The binder covers a patch of short strands and flanking loops on a PAAR domain-containing protein from Oxalobacteraceae. The strands display methionine, valine, phenylalanine and proline side chains beside an accessible stretch of backbone, and a serine-rich loop lies along one side. The binder is a nanobody, and each candidate is an edited copy of the baseline, the best design up to that point. All structures and binding outcomes described here are computed, not measured.

Target sequence: MKHQGRGVIRLGDKTDHGGTVSSASSSTTVMGVTAALAGDMTVCPKCKGSFPIQADGAGARHQGQPYAYDGDKTACGAKLITSL

Starting nanobody: QVQLQESGGGLVQPGSSLRLSCAASGFTFEDYVMHWVRQAPGKGPEWVSIIHSGDDTTNYATSVKGRFSISRDNPSKTLYLQMNSLRPEDSAVYYCARDLYGEEISGTGPLDFFYRGQGTQVTVSS

Folding the sequences together gives this model.
């Protein structure tokens, strides 16, 4: 699942702060892993906290919440990195 | 023991302002990232705002940005949420939340990343 060439973010994907996507609240799986939405949580070792995904909303939505894609940011400013 | 006690909720008209407070005890308040999270009836929890430890950098959910302001007072161990231009869709129980970073997290829901208080009800209706 992609939006304009940007792969969707899934549970376990990384950030450019060395963080990890630690929740995924959609009911959608992509290659066996749950896709993450705006508002799902990352854990960031650089910023020492838990930071929600702030997707730009340009792509598909799950019950009104946008999916997160490669390059979307978290609340600490980290950039999400798709594994797709 | 960690305690978070929210207050300041109420029934208000659209366009009103409210200030929520959260009294914290049982931990070194200034060392923790703090959040506000809300849950409307029949809906999943929604993250609202975050304030970092250290530099007090803030961020907000897009649904509240420009209307809500998070702040903290470390000497009094109190977290605040100033809510302006309230809308009916802001109606929810609002929870003060301490980040659980460095602790074992036992679930994958949004509330599983926090220790939270009992909540304070905000109802916005005409």
């Amino acid at each position: 699942m992609k939006h304009q060439g940007r792969g969707v973010i899934r549970l376990g994907d990384k950030t450019d702060h060395g963080g990890t996507v630690s929740s995924a609240s959609s009911s959608t799986t992509v290659m066996g892993v749950t896709a993450a939405l705006a508002g799902d949580m990352t854990v960031c070792p650089k910023c020492k906290g838990s930071f929600p995904i702030q997707a730009d909303g340009a792509g598909a939505r799950h019950q009104g919440q946008p999916y997160a894609y490669d390059g979307d940011k978290t609340a600490c400013g980290a950039k999400l990195i798709t594994s797709l | 023991q960690v305690q978070l006690q929210e207050s300041g909720g109420g029934l208000v008209q659209p366009g009103s302002s409210l200030r929520l407070s959260c009294a914290a005890s049982g931990f070194t308040f200034e060392d923790y990232v703090m959040h506000w999270v809300r849950q409307a009836p029949g809906k999943g929890p929604e993250w609202v705002s975050i304030i970092h430890s250290g530099d007090d950098t803030t961020n907000y959910a897009t649904s509240v940005k420009g209307r809500f302001s998070i702040s903290r007072d470390n000497p009094s161990k109190t977290l605040y949420l100033q809510m302006n231009s309230l809308r009916p869709e802001d109606s929810a129980v609002y929870y003060c939340a301490r980040d659980l970073y460095g602790e074992e997290i036992s679930g994958t829901g949004p509330l599983d990343f926090f220790y939270r208080g009992q909540g304070t009800q905000v109802t916005v209706s005409s």

Residues are numbered sequentially along each chain, not by an antibody scheme. In the starting model, the nanobody's CDR3 places D99 against target G49 and S50, Y101 across target V43, P45, K48 and G49, and F113 and F114 on target M41. From CDR2, I50 and H52 meet target F51, while N59 hydrogen-bonds to target Q54 and the backbone of A75. Framework residues W47 and Y60 reach target P52 and Q54, respectively.

The first candidate carries Y101→T in CDR3 and scores far below the starting design. The tyrosine ring spreads over target V43, P45, K48 and G49, whereas with threonine the nanobody cannot be placed on the target with confidence. A short, branched side chain probably cannot span this surface. The start remains the baseline.

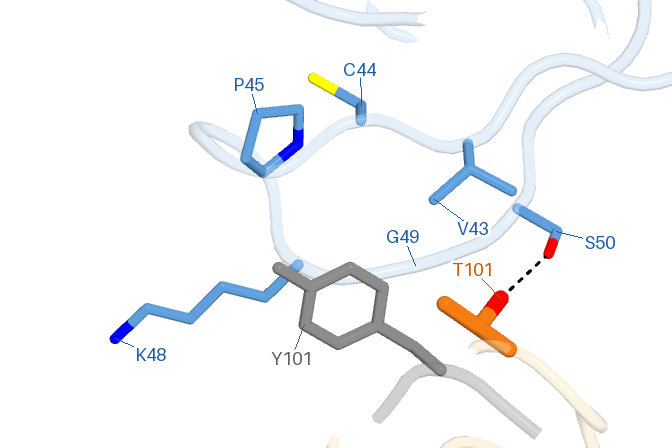
Y101→T is shown beside target V43, P45, K48 and G49, with the old side chain in gray, the new one in orange and target residues in blue. Only one of the repeated predictions is pictured each time, with dashes for its possible hydrogen bonds; only those that persist from model to model count as bonds in the text.

The edit F113→H, also in CDR3, is predicted to boost binding. Phenylalanine lies against target S22, S23, M41, V43 and S50, a setting rich in hydroxyl groups with which its ring cannot form ordinary hydrogen bonds. Histidine keeps this packing, apart from V43, and adds a hydrogen bond to S22, so a polar side chain seems the better match. Elsewhere, binder T108 gains contact with target L11 and a backbone hydrogen bond to A24, while binder H52 leaves target C76 and binder N59 loses its bond to Q54. This candidate becomes the baseline.

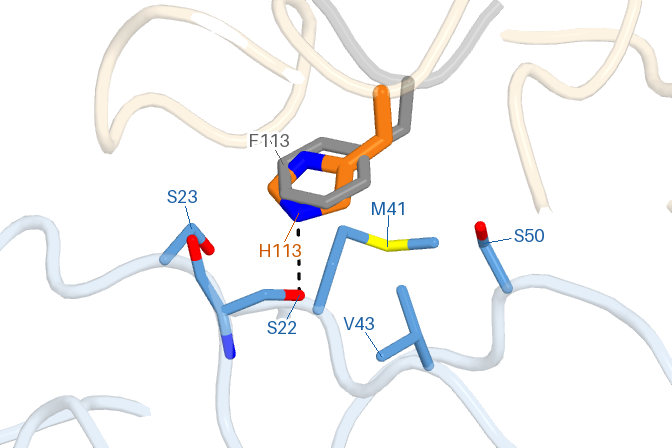
F113→H is shown among target S22, S23, M41, V43 and S50.

With F114→V at the next position, the modelled interaction gets weaker. Phenylalanine rests on target M41, a favorable pairing of an aromatic ring with a sulfur-containing side chain. Valine makes no consistent target contact, presumably because it is too short. Binder Y101 also loses touch with target C44, and new contacts from binder N59 and T108 do not appear to compensate. F114 stays.

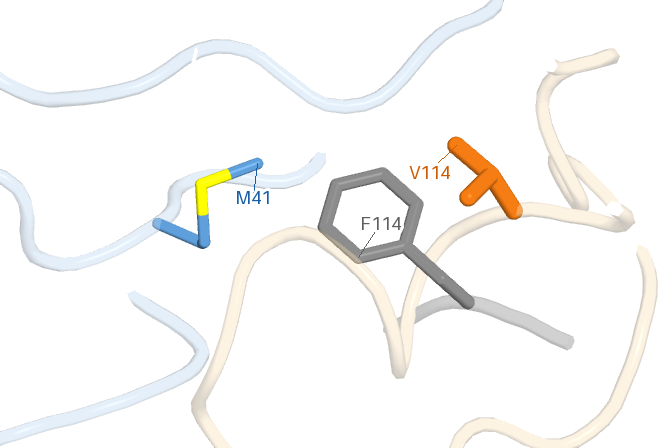
F114→V is shown next to target M41.

The H113→Q candidate scores about level with the baseline. Glutamine preserves the hydrogen bond to target S22 and the packing against S22 and M41, but gives up S23 and S50. This suggests that a polar group able to reach S22 matters more here than a ring does. As the edit brings no gain, H113 is retained.

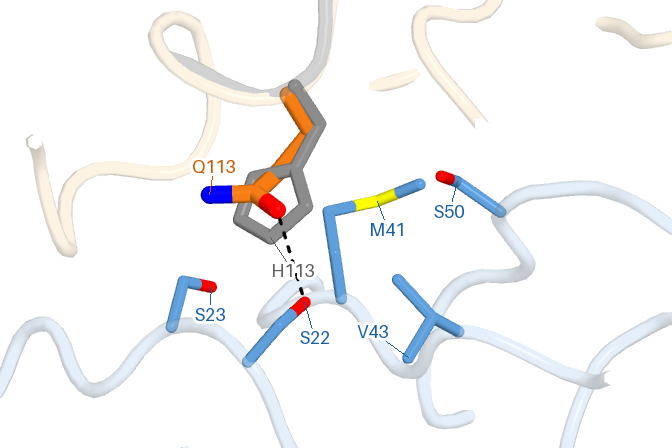
H113→Q is shown with target S22, S23, M41 and S50.

In CDR3, D99→N comes out far behind in the prediction. Aspartate hydrogen-bonds to both the backbone and the side chain of target S50. Asparagine is nearly the same shape and keeps the packing on G49 and S50 and the backbone bond, but loses the bond to the serine hydroxyl. A charged carboxylate is a stronger acceptor than a neutral amide, and it may anchor the loop more precisely. Consistent with a wider shift, binder N59 and T108 lose their bonds to the target backbone, although new bonds form from CDR2. The baseline keeps D99.

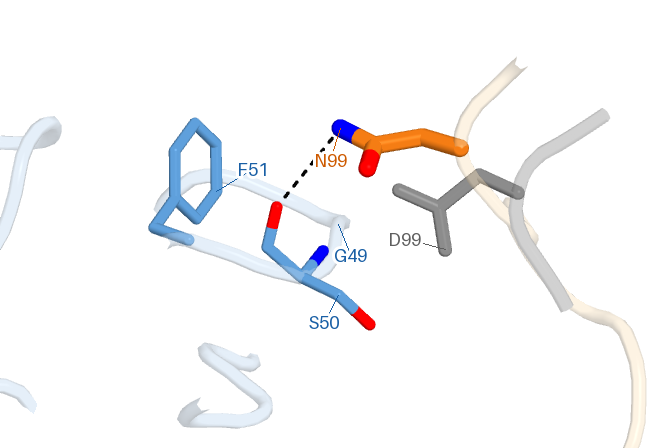
D99→N is shown beside target G49, S50 and F51.

The Y101→W candidate is predicted to bind worse. Tryptophan covers the same target residues as tyrosine does in this baseline, V43, C44, P45, K48 and G49, and binder N59 even regains its bond to target Q54. The contacts therefore do not explain the decline, and the edit is set aside.

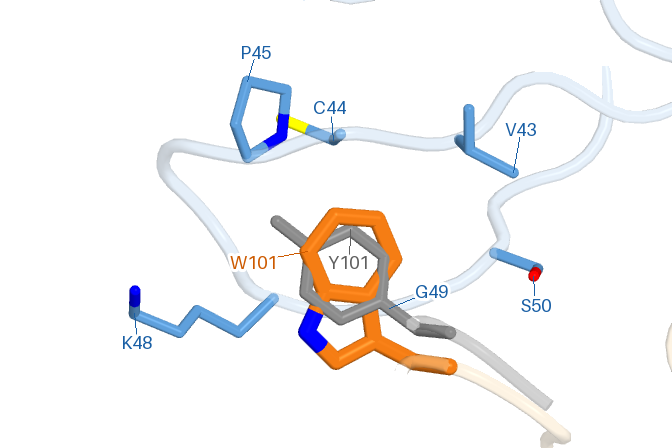
Y101→W is shown against target V43, C44, P45, K48 and G49.

Further along CDR3, T108→G leaves predicted binding about unchanged. Threonine leans on target L11 and pairs its backbone with that of A24, while glycine only grazes target S22 to A24. Binder Y101 also slips off target P45. These contacts seem to add little on balance, a reminder that a visible contact need not be an important one. T108 stays in place.

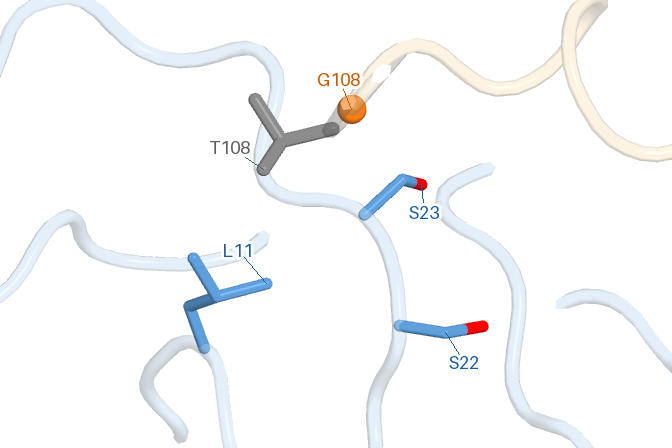
T108→G is shown near target L11, S22 and S23.

The CDR3 edit P110→A also scores on a par with the baseline. Proline sits at the edge of contact with target S23, S25, G39, D40 and M41, and alanine merely brushes S23 and M41. Neither engages the surface firmly, and the loop apparently does not depend on proline's rigid ring. The baseline is unchanged.

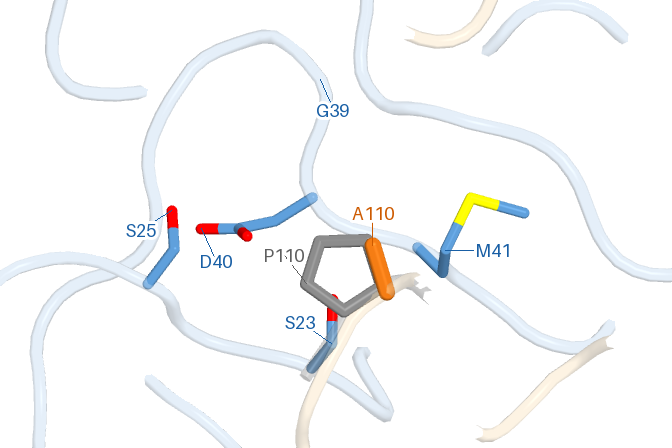
P110→A is shown with target S23, S25, G39, D40 and M41.

With T108→Y, the modelled interaction holds steady. Tyrosine reproduces threonine's contact with target L11 and its backbone hydrogen bond to A24. The larger side chain finds no additional partner, and the edit is not carried forward.

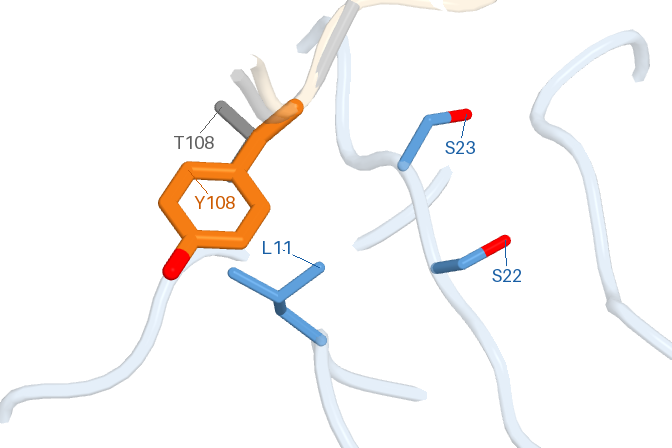
T108→Y is shown beside target L11, S22 and S23.

In CDR1, V33→H comes out about even in the prediction. Valine scarcely reaches target K48, whereas histidine hydrogen-bonds to that residue's backbone. The bond may only repay the cost of taking the polar groups out of water. V33 remains in the baseline.

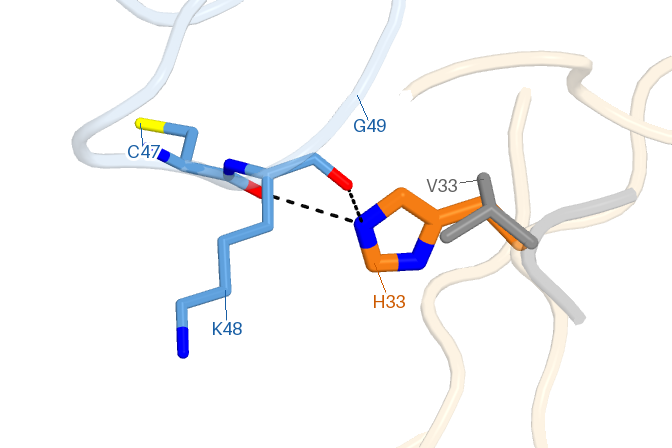
V33→H is shown near target C47, K48 and G49.

The T108→V candidate is predicted to bind about as well as the baseline. Valine replaces threonine's hydroxyl with a methyl group and keeps both the contact with target L11 and the backbone bond to A24. Together with the glycine and tyrosine results, this marks position 108 as tolerant of very different side chains. Threonine is kept.

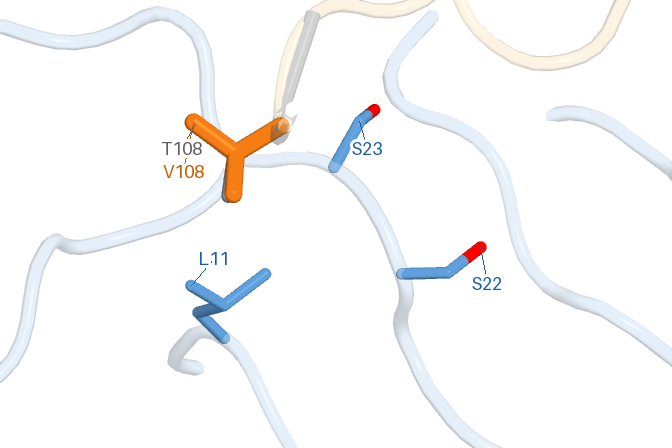
T108→V is shown alongside target L11, S22 and S23.

The edit D99→M is predicted to diminish binding sharply. Aspartate's hydrogen bonds to target S50 have no good counterpart in a long, nonpolar side chain, and the candidate yields no reliable bound arrangement to inspect. As with asparagine, the result suggests a specific need for the carboxylate, and D99 stays.

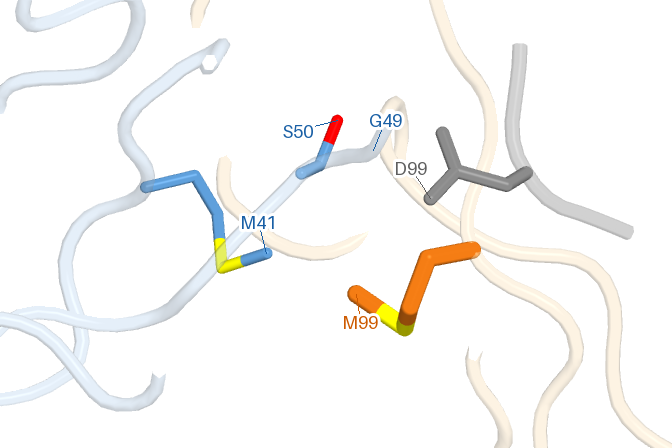
D99→M is shown with target M41, G49 and S50.

The Y101→H candidate scores below the baseline. Where tyrosine covers target V43, C44, P45, K48 and G49, histidine makes only glancing contact with K48 and G49. Being aromatic is apparently not enough, and the ring probably has to be large enough to reach across the patch. Tyrosine is retained.

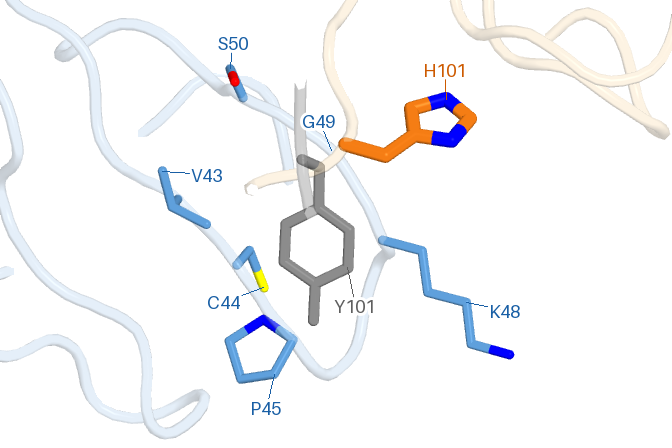
Y101→H is shown beside target V43, C44, P45, K48 and G49.

With G107→I in CDR3, the modelled interaction gets weaker. Both residues only skim target S22, and the differences lie nearby: binder T108 loses its contacts with target L11 and A24, and binder H113 draws away from target S23. Similar losses are tolerated in T108→G and H113→Q, so they are an incomplete explanation. One possibility is that the loop needs a backbone shape that is easy for glycine and awkward for branched isoleucine. G107 stays.

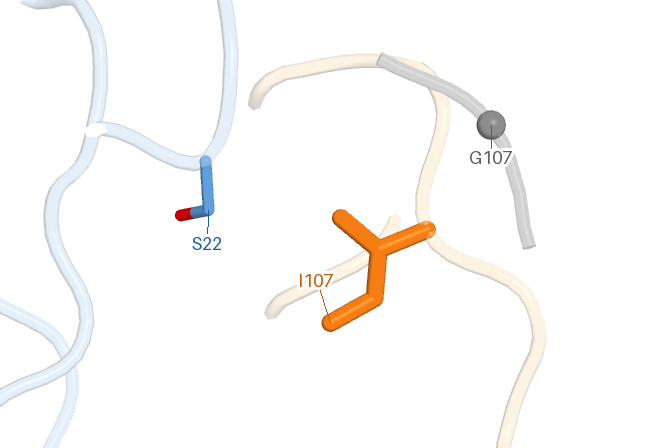
G107→I is shown next to target S22.

The P110→I candidate comes out ahead in the prediction. Isoleucine settles against target D40 and M41, which proline only approaches. Since alanine makes no difference here, the gain probably comes from added hydrophobic reach and not simply from removing proline. Binder N59 also gains a bond to target Q54 and contact with A75, while binder W47 leaves A75. The new baseline carries F113→H and P110→I.

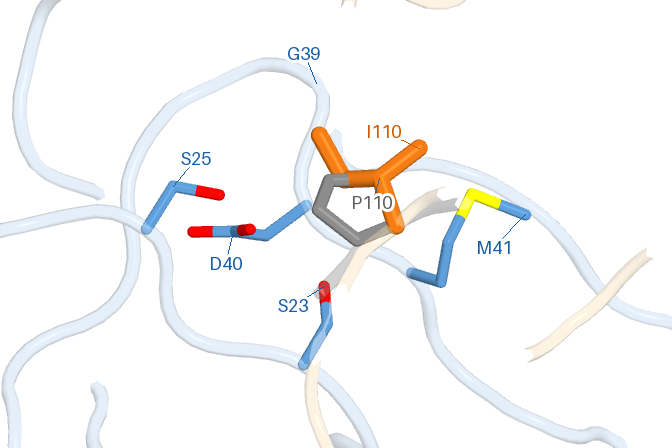
P110→I is shown among target S23, S25, G39, D40 and M41.

Made on this baseline, Y101→W leaves predicted binding roughly the same. Tryptophan again covers the same target residues as tyrosine, but the surrounding contacts rearrange. Binder V33, H35 and E46 pick up target F51, S50 and Q65, respectively, while binder N59 and T108 lose their hydrogen bonds. These changes may cancel, and the contrast with the earlier tryptophan candidate suggests that an edit's effect depends on its background. Y101 is kept.

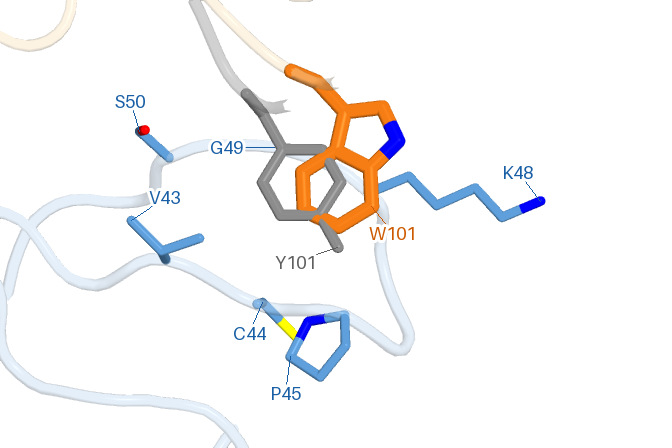
Y101→W is shown with target V43, C44, P45, K48, G49 and S50.

The CDR1 edit V33→Y is predicted to boost binding. In place of valine's faint contact with target K48, tyrosine lies against K48, G49 and F51 and hydrogen-bonds to the backbone of C47. Histidine at this position forms a backbone bond without any gain, so the broader packing, perhaps with a better placed bond, is the likely advantage. Binder N59 loses its bond to target Q54 and its packing on A75. The edit joins the baseline.

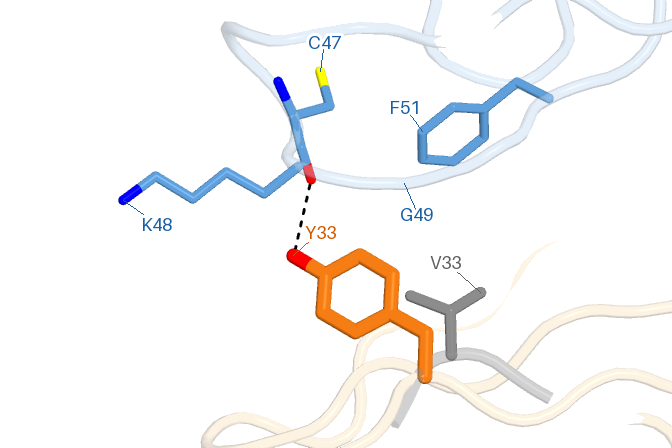
V33→Y is shown beside target C47, K48, G49 and F51.

The best design overall combines V33→Y, P110→I and F113→H. It is predicted to bind far better than the start, and its interface is modelled with confidence.

Final nanobody: QVQLQESGGGLVQPGSSLRLSCAASGFTFEDYYMHWVRQAPGKGPEWVSIIHSGDDTTNYATSVKGRFSISRDNPSKTLYLQMNSLRPEDSAVYYCARDLYGEEISGTGILDHFYRGQGTQVTVSS

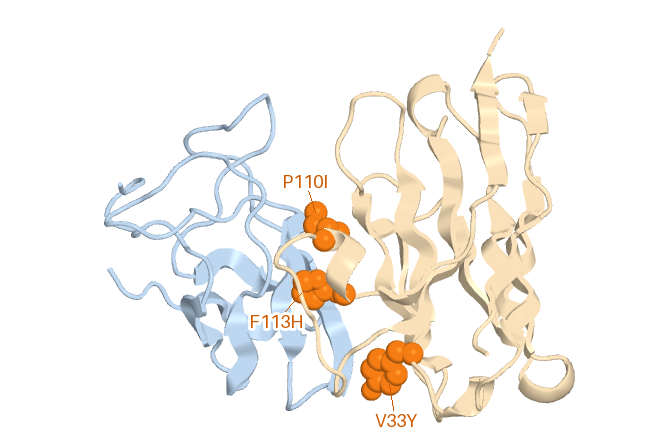
The final complex is shown with the target in pale blue, the binder in pale orange and the side chains that differ from the start as orange spheres.

Against this target, the predictions favor a CDR3 anchored by aspartate at 99, bonded to both the backbone and the hydroxyl of target S50, and by a large aromatic residue at 101 spanning target V43 to P45, K48 and G49. Tyrosine is the most dependable choice there, as tryptophan at best matches it. Around target M41, they favor hydrophobic side chains with enough reach, isoleucine at 110 and phenylalanine at 114, along with histidine or glutamine at 113 to hydrogen-bond to target S22. In CDR1, tyrosine at 33 extends the interface over target C47 to G49 and F51. Binder W47, I50, H52, N59 and Y60 complete the footprint, although no edit tests their importance.

Binder position 108 accepts every replacement tried, with no predicted gain. The changes to avoid, according to the predictions, are removing the carboxylate at 99, shrinking the aromatic side chains at 101 or 114, and putting a bulky, branched residue in place of glycine at 107.